# Designing a minibinder for a deazaflavin-dependent nitroreductase

How can a small protein cover oily and aromatic side chains while satisfying the charged groups and exposed backbone around them? That is the problem posed by this site on a deazaflavin-dependent nitroreductase from Actinomycetota. Each effect described here comes from a computed assessment of a modelled interface, so neither structures nor outcomes are measured.

Target sequence: MKKLLAYKTPNWSLKLMNAAHRAILKISGGKLLRTYGAMKILELTTTGRKSGQQHTILLSSPVQVGEKWLVVASKGGDPKHPAWYLNLAANPQVTFNPPGEPPVKALASTVTSPEERAELWPKVVKAFWQYAFYQYRTERQIPLVWLEPVKG

Starting binder: MEYDDEELFEEMLKTAKHPEFNKFLKQFLGFQAKANDKVADFIEKNGSPNLKSNKEFLKLLEKPEKELDKFAKDLKKLYKKYLKIIKEEEKQ

The predicted pose of the binder on its target:
């Protein structure tokens, strides 16, 4: 049995690559990185499910359709869901914005249709093949979450 | 993907301005494009979540994962080299 792709705690090399990825996206304004498809960066603010306090995290979005932005709760293939996903599952009223833009109120909804997921997943991987690697490393199905702006 | 180390990001922005980074970036982006296409095409043809026992899929992931490790090592070397240069510039 091959254990080469099994999940490991994120290491310094992964942190460095993520920082480099973010720096590349910042420098290019997203335009020079055709290799990532429609990959964009956003700030997501969720309500802590126990604390009730607002928490902001910086994420990438591999797919946008109309005003909706897709985010991926991969956490590098961690067996546990990221805290921001658990927060929005408990309270789907969130805000998000591209960095430097005003926050927009949005409703978070997890993709539950197997048909919709089957259509989205190849597009997600086309933007960043490492998502397929992360999914291989974990037993949980990595959630795909739509962020849909709502009127104010 | 989540971005969670602000200090490292700021340091990387500084190192990314140095010319040797352009060659690294070109090679890395070319590698990413090929891997993105190959893996996504395979999933599109074969379906997504039942690939964990698929030997072809495992091979498809193994090679780019190993290549990514090489890029991470090369990036670390560039980062260390230019971190020294950045520190000397900040002493001025």
């Amino acid at each position: 049995m091959k254990k080469l792709l099994a999940y490991k705690t994120p290491n310094w090399s992964l942190k460095l690559m993520n920082a480099a990825h973010r720096a590349i996206l910042k420098i290019s304004g997203g335009k020079l990185l055709r290799t990532y498809g429609a990959m964009k960066i956003l700030e997501l603010t969720t309500t802590g499910r126990k604390s009730g306090q607002q928490h902001t995290i910086l994420l990438s979005s591999p797919v946008q359709v109309g005003e909706k932005w897709l985010v991926v709760a991969s956490k590098g293939g961690d067996p546990k869901h990221p805290a921001w996903y658990l927060n929005l599952a408990a309270n789907p009223q969130v805000t998000f914005n591209p960095p430097g833009e005003p926050p927009v109120k949005a409703l978070a909804s997890t993709v539950t249709s197997p048909e919709e997921r089957a259509e989205l997943w190849p597009k997600v991987v086309k933007a960043f093949w490492q998502y397929a690697f992360y999914q291989y490393r974990t037993e949980r199905q990595i959630p795909l979450v739509w962020l849909e702006p709502v009127k104010g | 993907m989540e971005y969670d180390d602000e200090e490292l990001f700021e340091e990387m922005l500084k190192t990314a301005k140095h010319p040797e980074f352009n060659k690294f970036l070109k090679q890395f982006l070319g590698f990413q494009a090929k891997a993105n296409d190959k893996v996504a095409d395979f999933i599109e043809k074969n379906g997504s979540p039942n690939l964990k026992s698929n030997k072809e899929f495992l091979k498809l992931l193994e090679k780019p994962e190993k290549e990514l490790d090489k890029f991470a090592k090369d990036l670390k070397k560039l980062y260390k080299k230019y971190l020294k240069i950045i520190k000397e510039e900040e002493k001025q």

The binder has 92 residues and is the first lead. Its N-terminal loop lies beside a target strand at Leu58 to Ser60. Its helix 1 follows the target helix bearing Leu16 and Ala23, while helices 2 and 3 flank the target's Trp129. Each round applies several replacements to the current lead, the best design so far, and is compared with it.

## Helices 1 and 2 and the binder's loops

Round 1. What happens with F9Y, L29A and Q32E?

Result: Predicted binding is about the same, and the current lead stays. The binder's Tyr9 keeps the target's Arg22 and Ala23 but loses Lys26, while the small Ala29 trades the target's Thr35 and Tyr36 for Ile24 and Leu33. Binder Glu32 preserves glutamine's hydrogen bonds to the target's Trp129 and Gln130 and adds one to His21, without evident benefit.

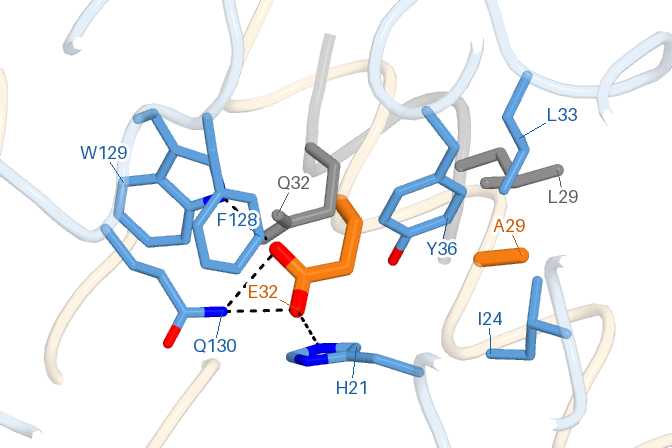
Q32E and L29A near the target's His21, Ile24, Leu33 and Trp129, with old side chains gray, new ones orange and target residues blue. Only one of the repeated predictions is pictured each time, with dashes for its possible hydrogen bonds; some don't hold up in repeat predictions, and the text doesn't count them.

Round 2. How do Y3W, D41S and L75N affect binding?

Result: A large predicted loss rules them out. The variant has no reliable placement, so only the old contacts offer clues. Binder Tyr3 nestles among the target's Arg22, Ile41 and Leu58 to Ser60 and hydrogen-bonds to His21, a fit that bulkier tryptophan may spoil. Binder position 75 also turns polar against the target's oily Leu16 and Met17, while binder Asp41 had little contact to lose.

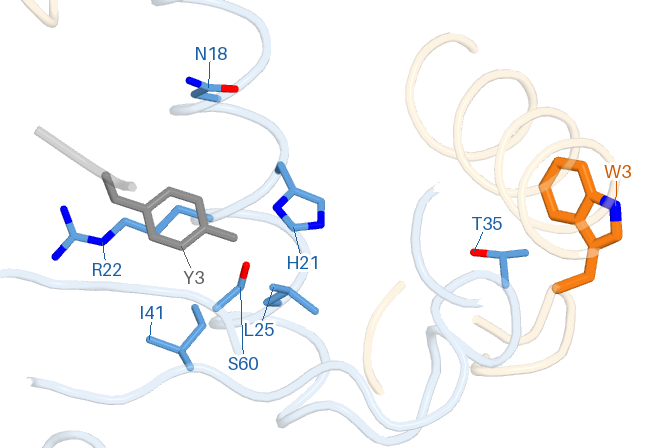
Y3W, with the variant laid onto the earlier pose, near the target's His21, Arg22, Ile41 and Ser60.

Round 3. What follows from M12I, I43T and E62D?

Result: The set is predicted to weaken binding greatly and is dropped. Binder Met12 spans the target's Leu16, Ala19, Ala20 and Ala23, but shorter, branched isoleucine misses Ala23. In binder helix 2, Thr43 only grazes the target's Trp121 and Val125, which isoleucine covered, and in helix 3 Asp62 gives up a marginal contact. Thinner hydrophobic packing is a plausible cause.

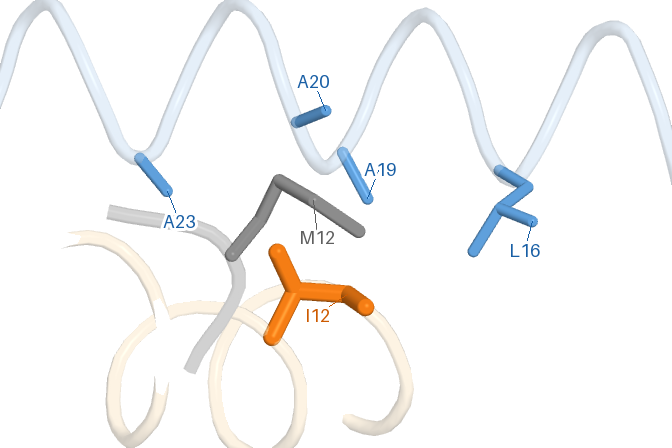
M12I beside the target's Leu16, Ala19, Ala20 and Ala23.

Round 4. What do L8T, S48K and Y79F do together?

Result: They bring a large predicted loss and are not kept. The model cannot place this binder with confidence. In the lead, binder Leu8 rests on the target's Trp12, Lys15, Leu16 and Ala19, a surface that small, polar threonine may cover poorly. The binder's Ser48 hydrogen bond to target Trp121 is also at risk, and binder Tyr79 loses its hydroxyl beside target Trp12.

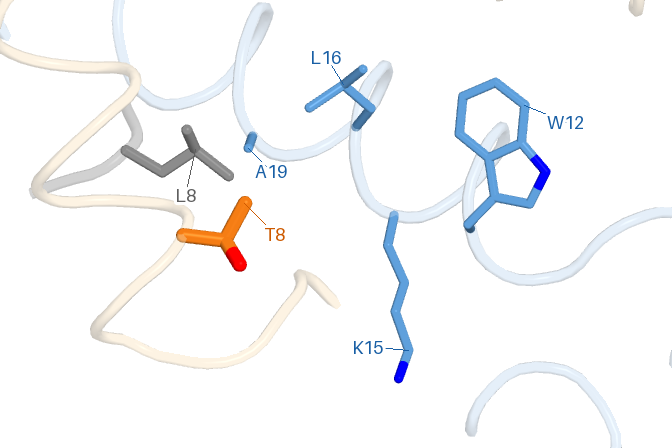
L8T with the target's Trp12, Lys15, Leu16 and Ala19.

## Helix 2 and its neighbours

Round 5. How does the binder respond to D37E, A40K and A72P?

Result: Predicted binding weakens sharply, leaving the lead unchanged. No dependable pose emerges. Binder Asp37 forms a salt bridge with the target's Lys126, and Ala40 sits against the target's Val125 and Lys126, where another lysine could crowd and repel. Proline at binder position 72, facing target Met17, could also disrupt helix 3.

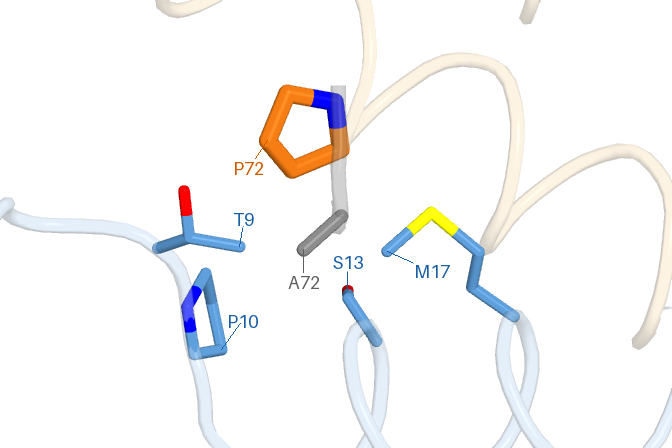
A72P near the target's Pro10, Ser13 and Met17.

Round 6. What is the effect of L8Q, Q32L and N36M?

Result: The predicted loss is large, and all three are discarded. The pose is again uncertain. Binder Gln32 hydrogen-bonds to the target's Trp129 and Gln130, and binder Asn36 to the backbone of the target's Lys126 and Trp129. Leucine and methionine side chains cannot supply those bonds. Binder position 8 undergoes the opposite change, becoming polar on a largely oily patch.

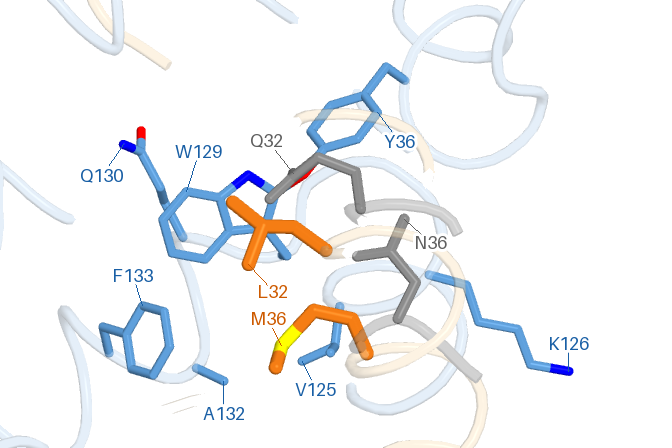
N36M and Q32L around the target's Lys126, Trp129 and Gln130.

Round 7. Where do E2D, A35F and A40I leave the design?

Result: They are predicted to weaken binding substantially and are set aside. The binder's shorter Asp2 loses the target's Leu59 and Trp84, and the adjacent binder Met1 loses its hydrogen bonds to target Ser60. Binder Phe35 reaches only target Trp129, as alanine did, while Ile40 loses target Val125. A loosened loop or a crowded helix 2 could be responsible.

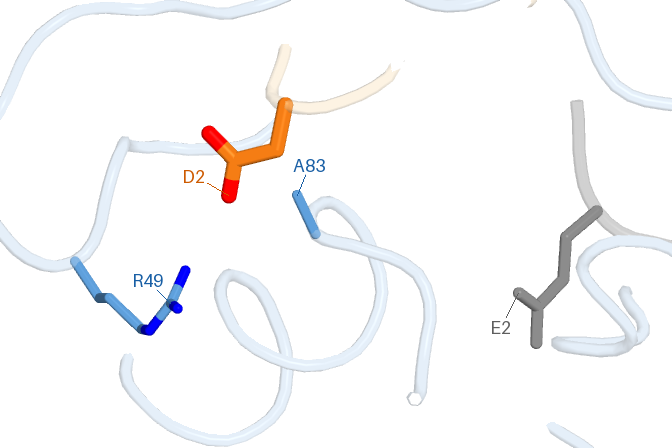
E2D, with the old binder laid onto the new pose, near the target's Arg49 and Ala83.

## Helix 3 and the rest of the binding face

Round 8. What comes of E65Q and L68F?

Result: The pair is predicted to strengthen binding and enters the current lead. Binder Gln65, now uncharged, keeps the target's Phe133 and adds Trp129. Binder position 68 turns from the target's Trp129 and Gln130 toward Leu14 and Met17, oily partners for a phenyl ring. Binder Glu62 and Lys66 also pick up the target's Met1 and Leu4, respectively. Broader packing may explain the gain, though neither replacement is tested alone.

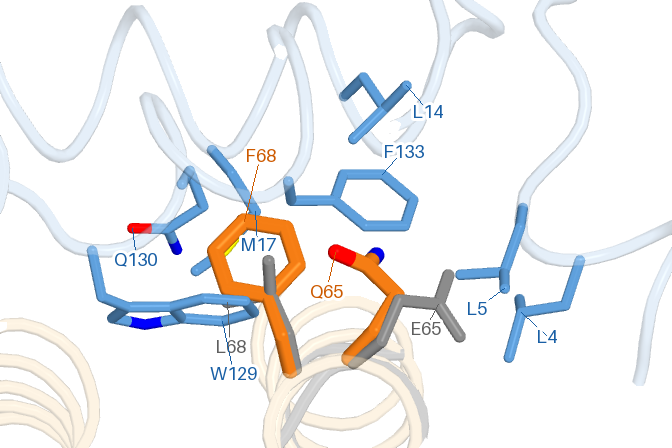
E65Q and L68F among the target's Leu14, Met17, Trp129 and Phe133.

Round 9. How do Y3W and F71A fare?

Result: With a large predicted loss, neither is retained. Binder Trp3 lies on the target's Trp12 and Leu16, abandoning tyrosine's hydrogen bonds to His21 and Leu58, and binder Met1 loses its bonds to target Ser60. This suggests that tryptophan fits the original niche poorly, consistent with round 2. Binder Phe71 only brushed target Met17, but removing its ring could disturb the binder's own fold.

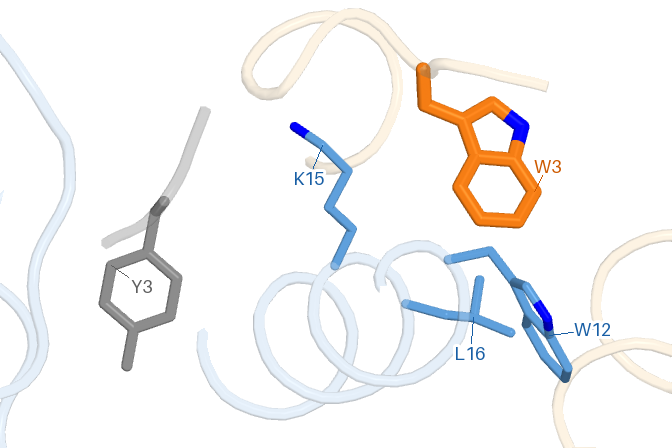
Y3W, with the old binder laid onto the new pose, near the target's Trp12, Lys15 and Leu16.

Round 10. What happens with L13K, Q32E and A40T?

Result: Binding is predicted to weaken greatly, so the lead stands. There is no trustworthy pose to inspect. Q32E was tolerated in round 1, which casts suspicion on its companions. Lysine at binder position 13 puts a positive charge where leucine met the target's Ala23, Lys26 and Ile27. Branched threonine at binder position 40 may crowd the target's Val125 and Lys126.

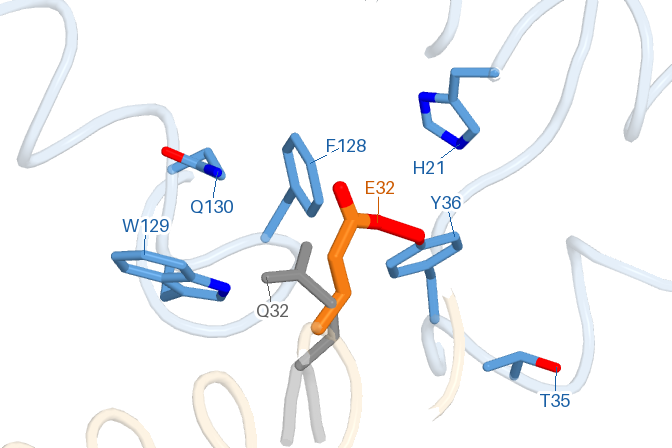
Q32E near the target's His21, Trp129 and Gln130.

Round 11. What do L58K, P64K and L75M bring?

Result: A predicted gain carries all three into the current lead. The binder's Lys58 and Lys64 keep their predecessors' contacts with the target's Tyr136 and Trp129, respectively, as lysine's hydrocarbon stem can lie on a ring. Flexible binder Met75 adds the target's Ala20 to Leu16 and Met17, and binder Asn36 gains a bond to the backbone of target Ala127. Removing proline may also steady helix 3, but the contributions cannot be separated.

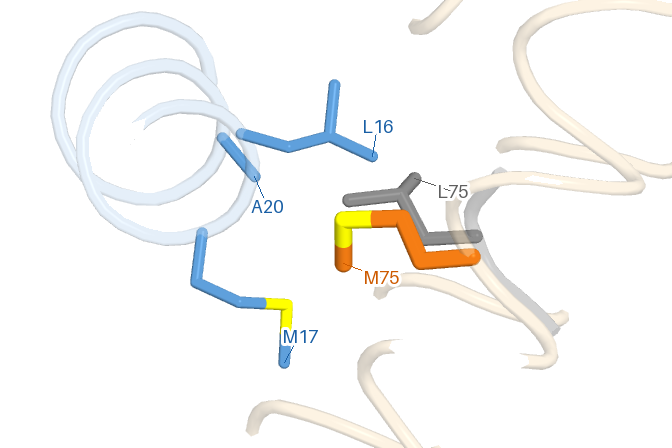
L75M against the target's Leu16, Met17 and Ala20.

Round 12. How does binding change with F24A, D69L and A72M?

Result: These replacements are predicted to strengthen binding and join the current lead. Binder Ala72 reached only the target's Met17, whereas methionine also covers Trp12, Ser13 and Leu16. Binder Leu69 packs against target Tyr7, where aspartate had no lasting partner, and binder Gln65 now bonds to that tyrosine's backbone. Binder position 24 stays off the interface. The added hydrophobic coverage seems to outweigh binder Met75's loss of the target's Leu16 and Ala20.

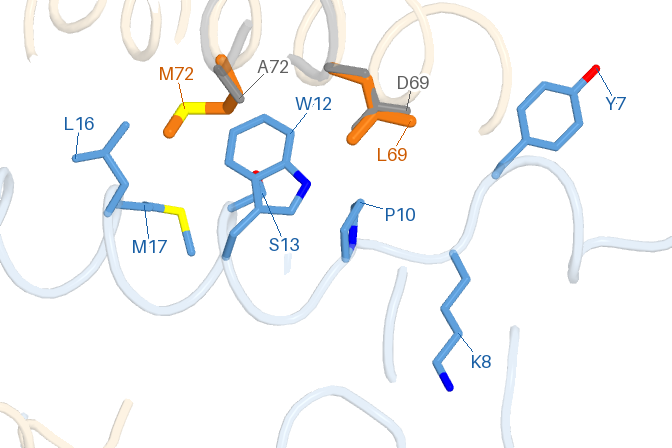
A72M and D69L beside the target's Tyr7, Trp12, Ser13, Leu16 and Met17.

## Contacts around the two target helices

Round 13. What is the effect of D4Q, E44R and F68A?

Result: Predicted binding holds level, and the lead stays. Binder Gln4 loses aspartate's salt bridge to target Lys15, while Arg44 keeps target Pro122 despite the reversed charge. Binder Ala68 gives up the ring's packing on the target's Met17 and Trp129, though the binder's Phe31 and Leu61 now meet Trp129 and may compensate. The ring introduced in round 8 thus appears dispensable in this setting.

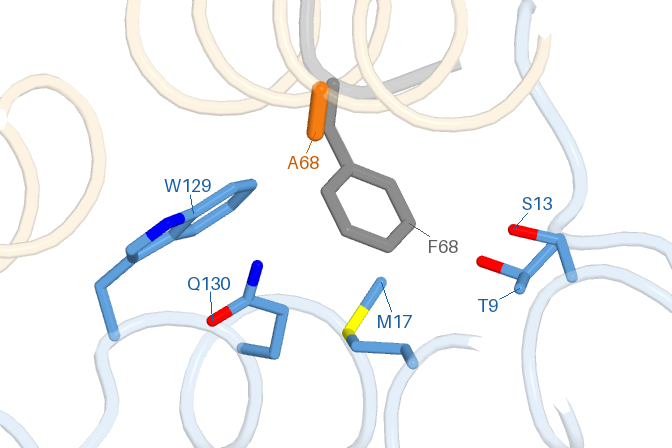
F68A near the target's Met17, Trp129 and Gln130.

Round 14. What follows from L29A, N50D and K64Y?

Result: There is no clear predicted change, so none is carried forward. Binder Ala29 keeps the target's Ile24 and adds Leu32, again suggesting that leucine's bulk is unnecessary. Binder Asp50 only skims the target's Trp121, Gln135 and Tyr136. Binder Tyr64 packs on target Trp129 as lysine did, with no evident reward for its ring.

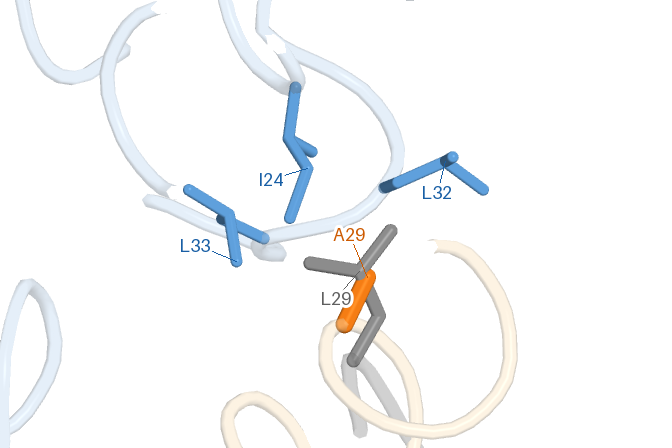
L29A with the target's Ile24, Leu32 and Leu33.

Round 15. How do M12L, F28R and N36Q turn out?

Result: The set produces a large predicted loss and is rejected. Binder Leu12, like isoleucine earlier, falls short of target Ala23. Binder Gln36 keeps the backbone bond to target Ala127 but loses those to Lys126 and Trp129, suggesting that the amide's reach matters. Binder Arg28 forfeits a faint contact with target Met17. Any of these could contribute.

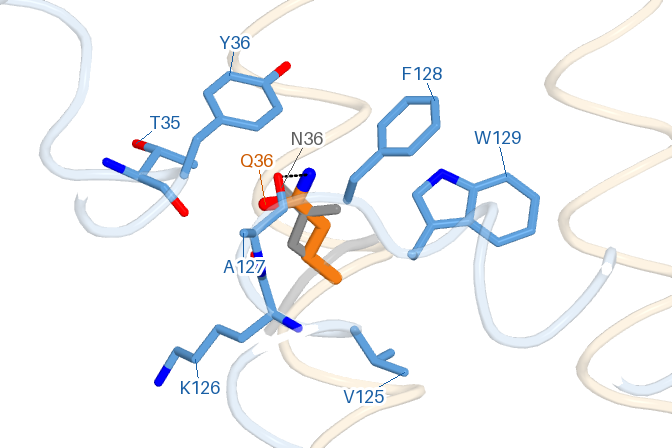
N36Q beside the target's Tyr36, Lys126, Ala127 and Trp129.

Round 16. What do F9Y, L13A and L29K do?

Result: Predicted binding is essentially unchanged, and the lead stays. The binder's Tyr9 again loses target Lys26, and its Ala13 sheds most of leucine's packing. Binder Lys29 keeps the target's Ile24, adds Leu32 and hydrogen-bonds to Ser28, perhaps offsetting those losses. Binder Met12 also loses target Ala23, so that contact alone probably does not explain rounds 3 and 15.

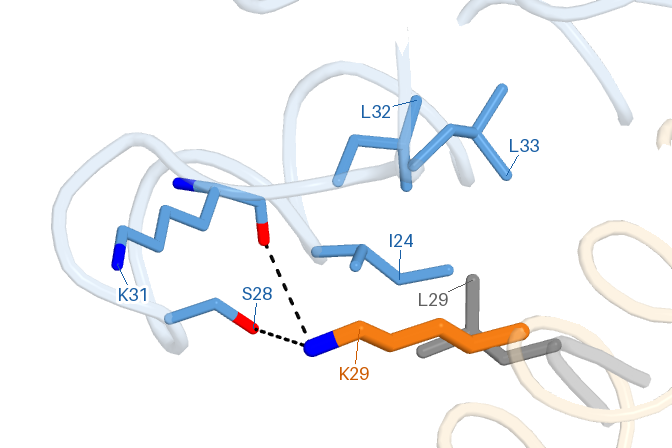
L29K near the target's Ile24, Ser28 and Leu32.

## What this target wants from a binder

The best design is the lead from round 12, which combines F24A, L58K, P64K, E65Q, L68F, D69L, A72M and L75M. It shows a large predicted gain over the start, and its interface is modelled with confidence.

Final binder: MEYDDEELFEEMLKTAKHPEFNKALKQFLGFQAKANDKVADFIEKNGSPNLKSNKEFKKLLEKKQKEFLKFMKDMKKLYKKYLKIIKEEEKQ

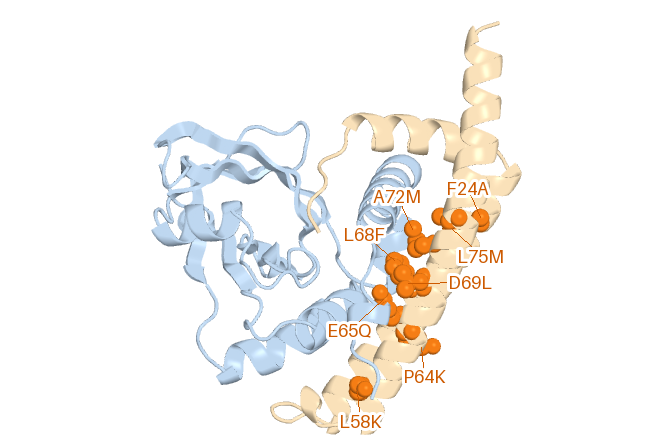
The whole final complex, with the target pale blue, the binder pale orange and side chains that differ from the start as orange spheres.

Because replacements come in groups, advice about single positions is inference. The predictions favor keeping the binder's Met1, Glu2 and Tyr3 along the target strand, and its hydrophobic Leu8 and Met12 against the target's Leu16 and Ala19. In binder helix 2, they favor a hydrogen-bonding side chain at position 32, the short amide of Asn36 at the target backbone, and small Ala40 with oily Ile43 beside target Val125.

Every predicted gain involves binder helix 3, where the favored design has Gln65 and Leu69 on target Tyr7 and Met72 across the target's Trp12, Leu16 and Met17. Binder positions 9, 29, 64 and 68 appear more permissive.

The predictions argue against tryptophan at binder position 3, polar residues at 8 or 75, branched replacements at 12, longer side chains at 36, added bulk at 40 and proline within helix 3.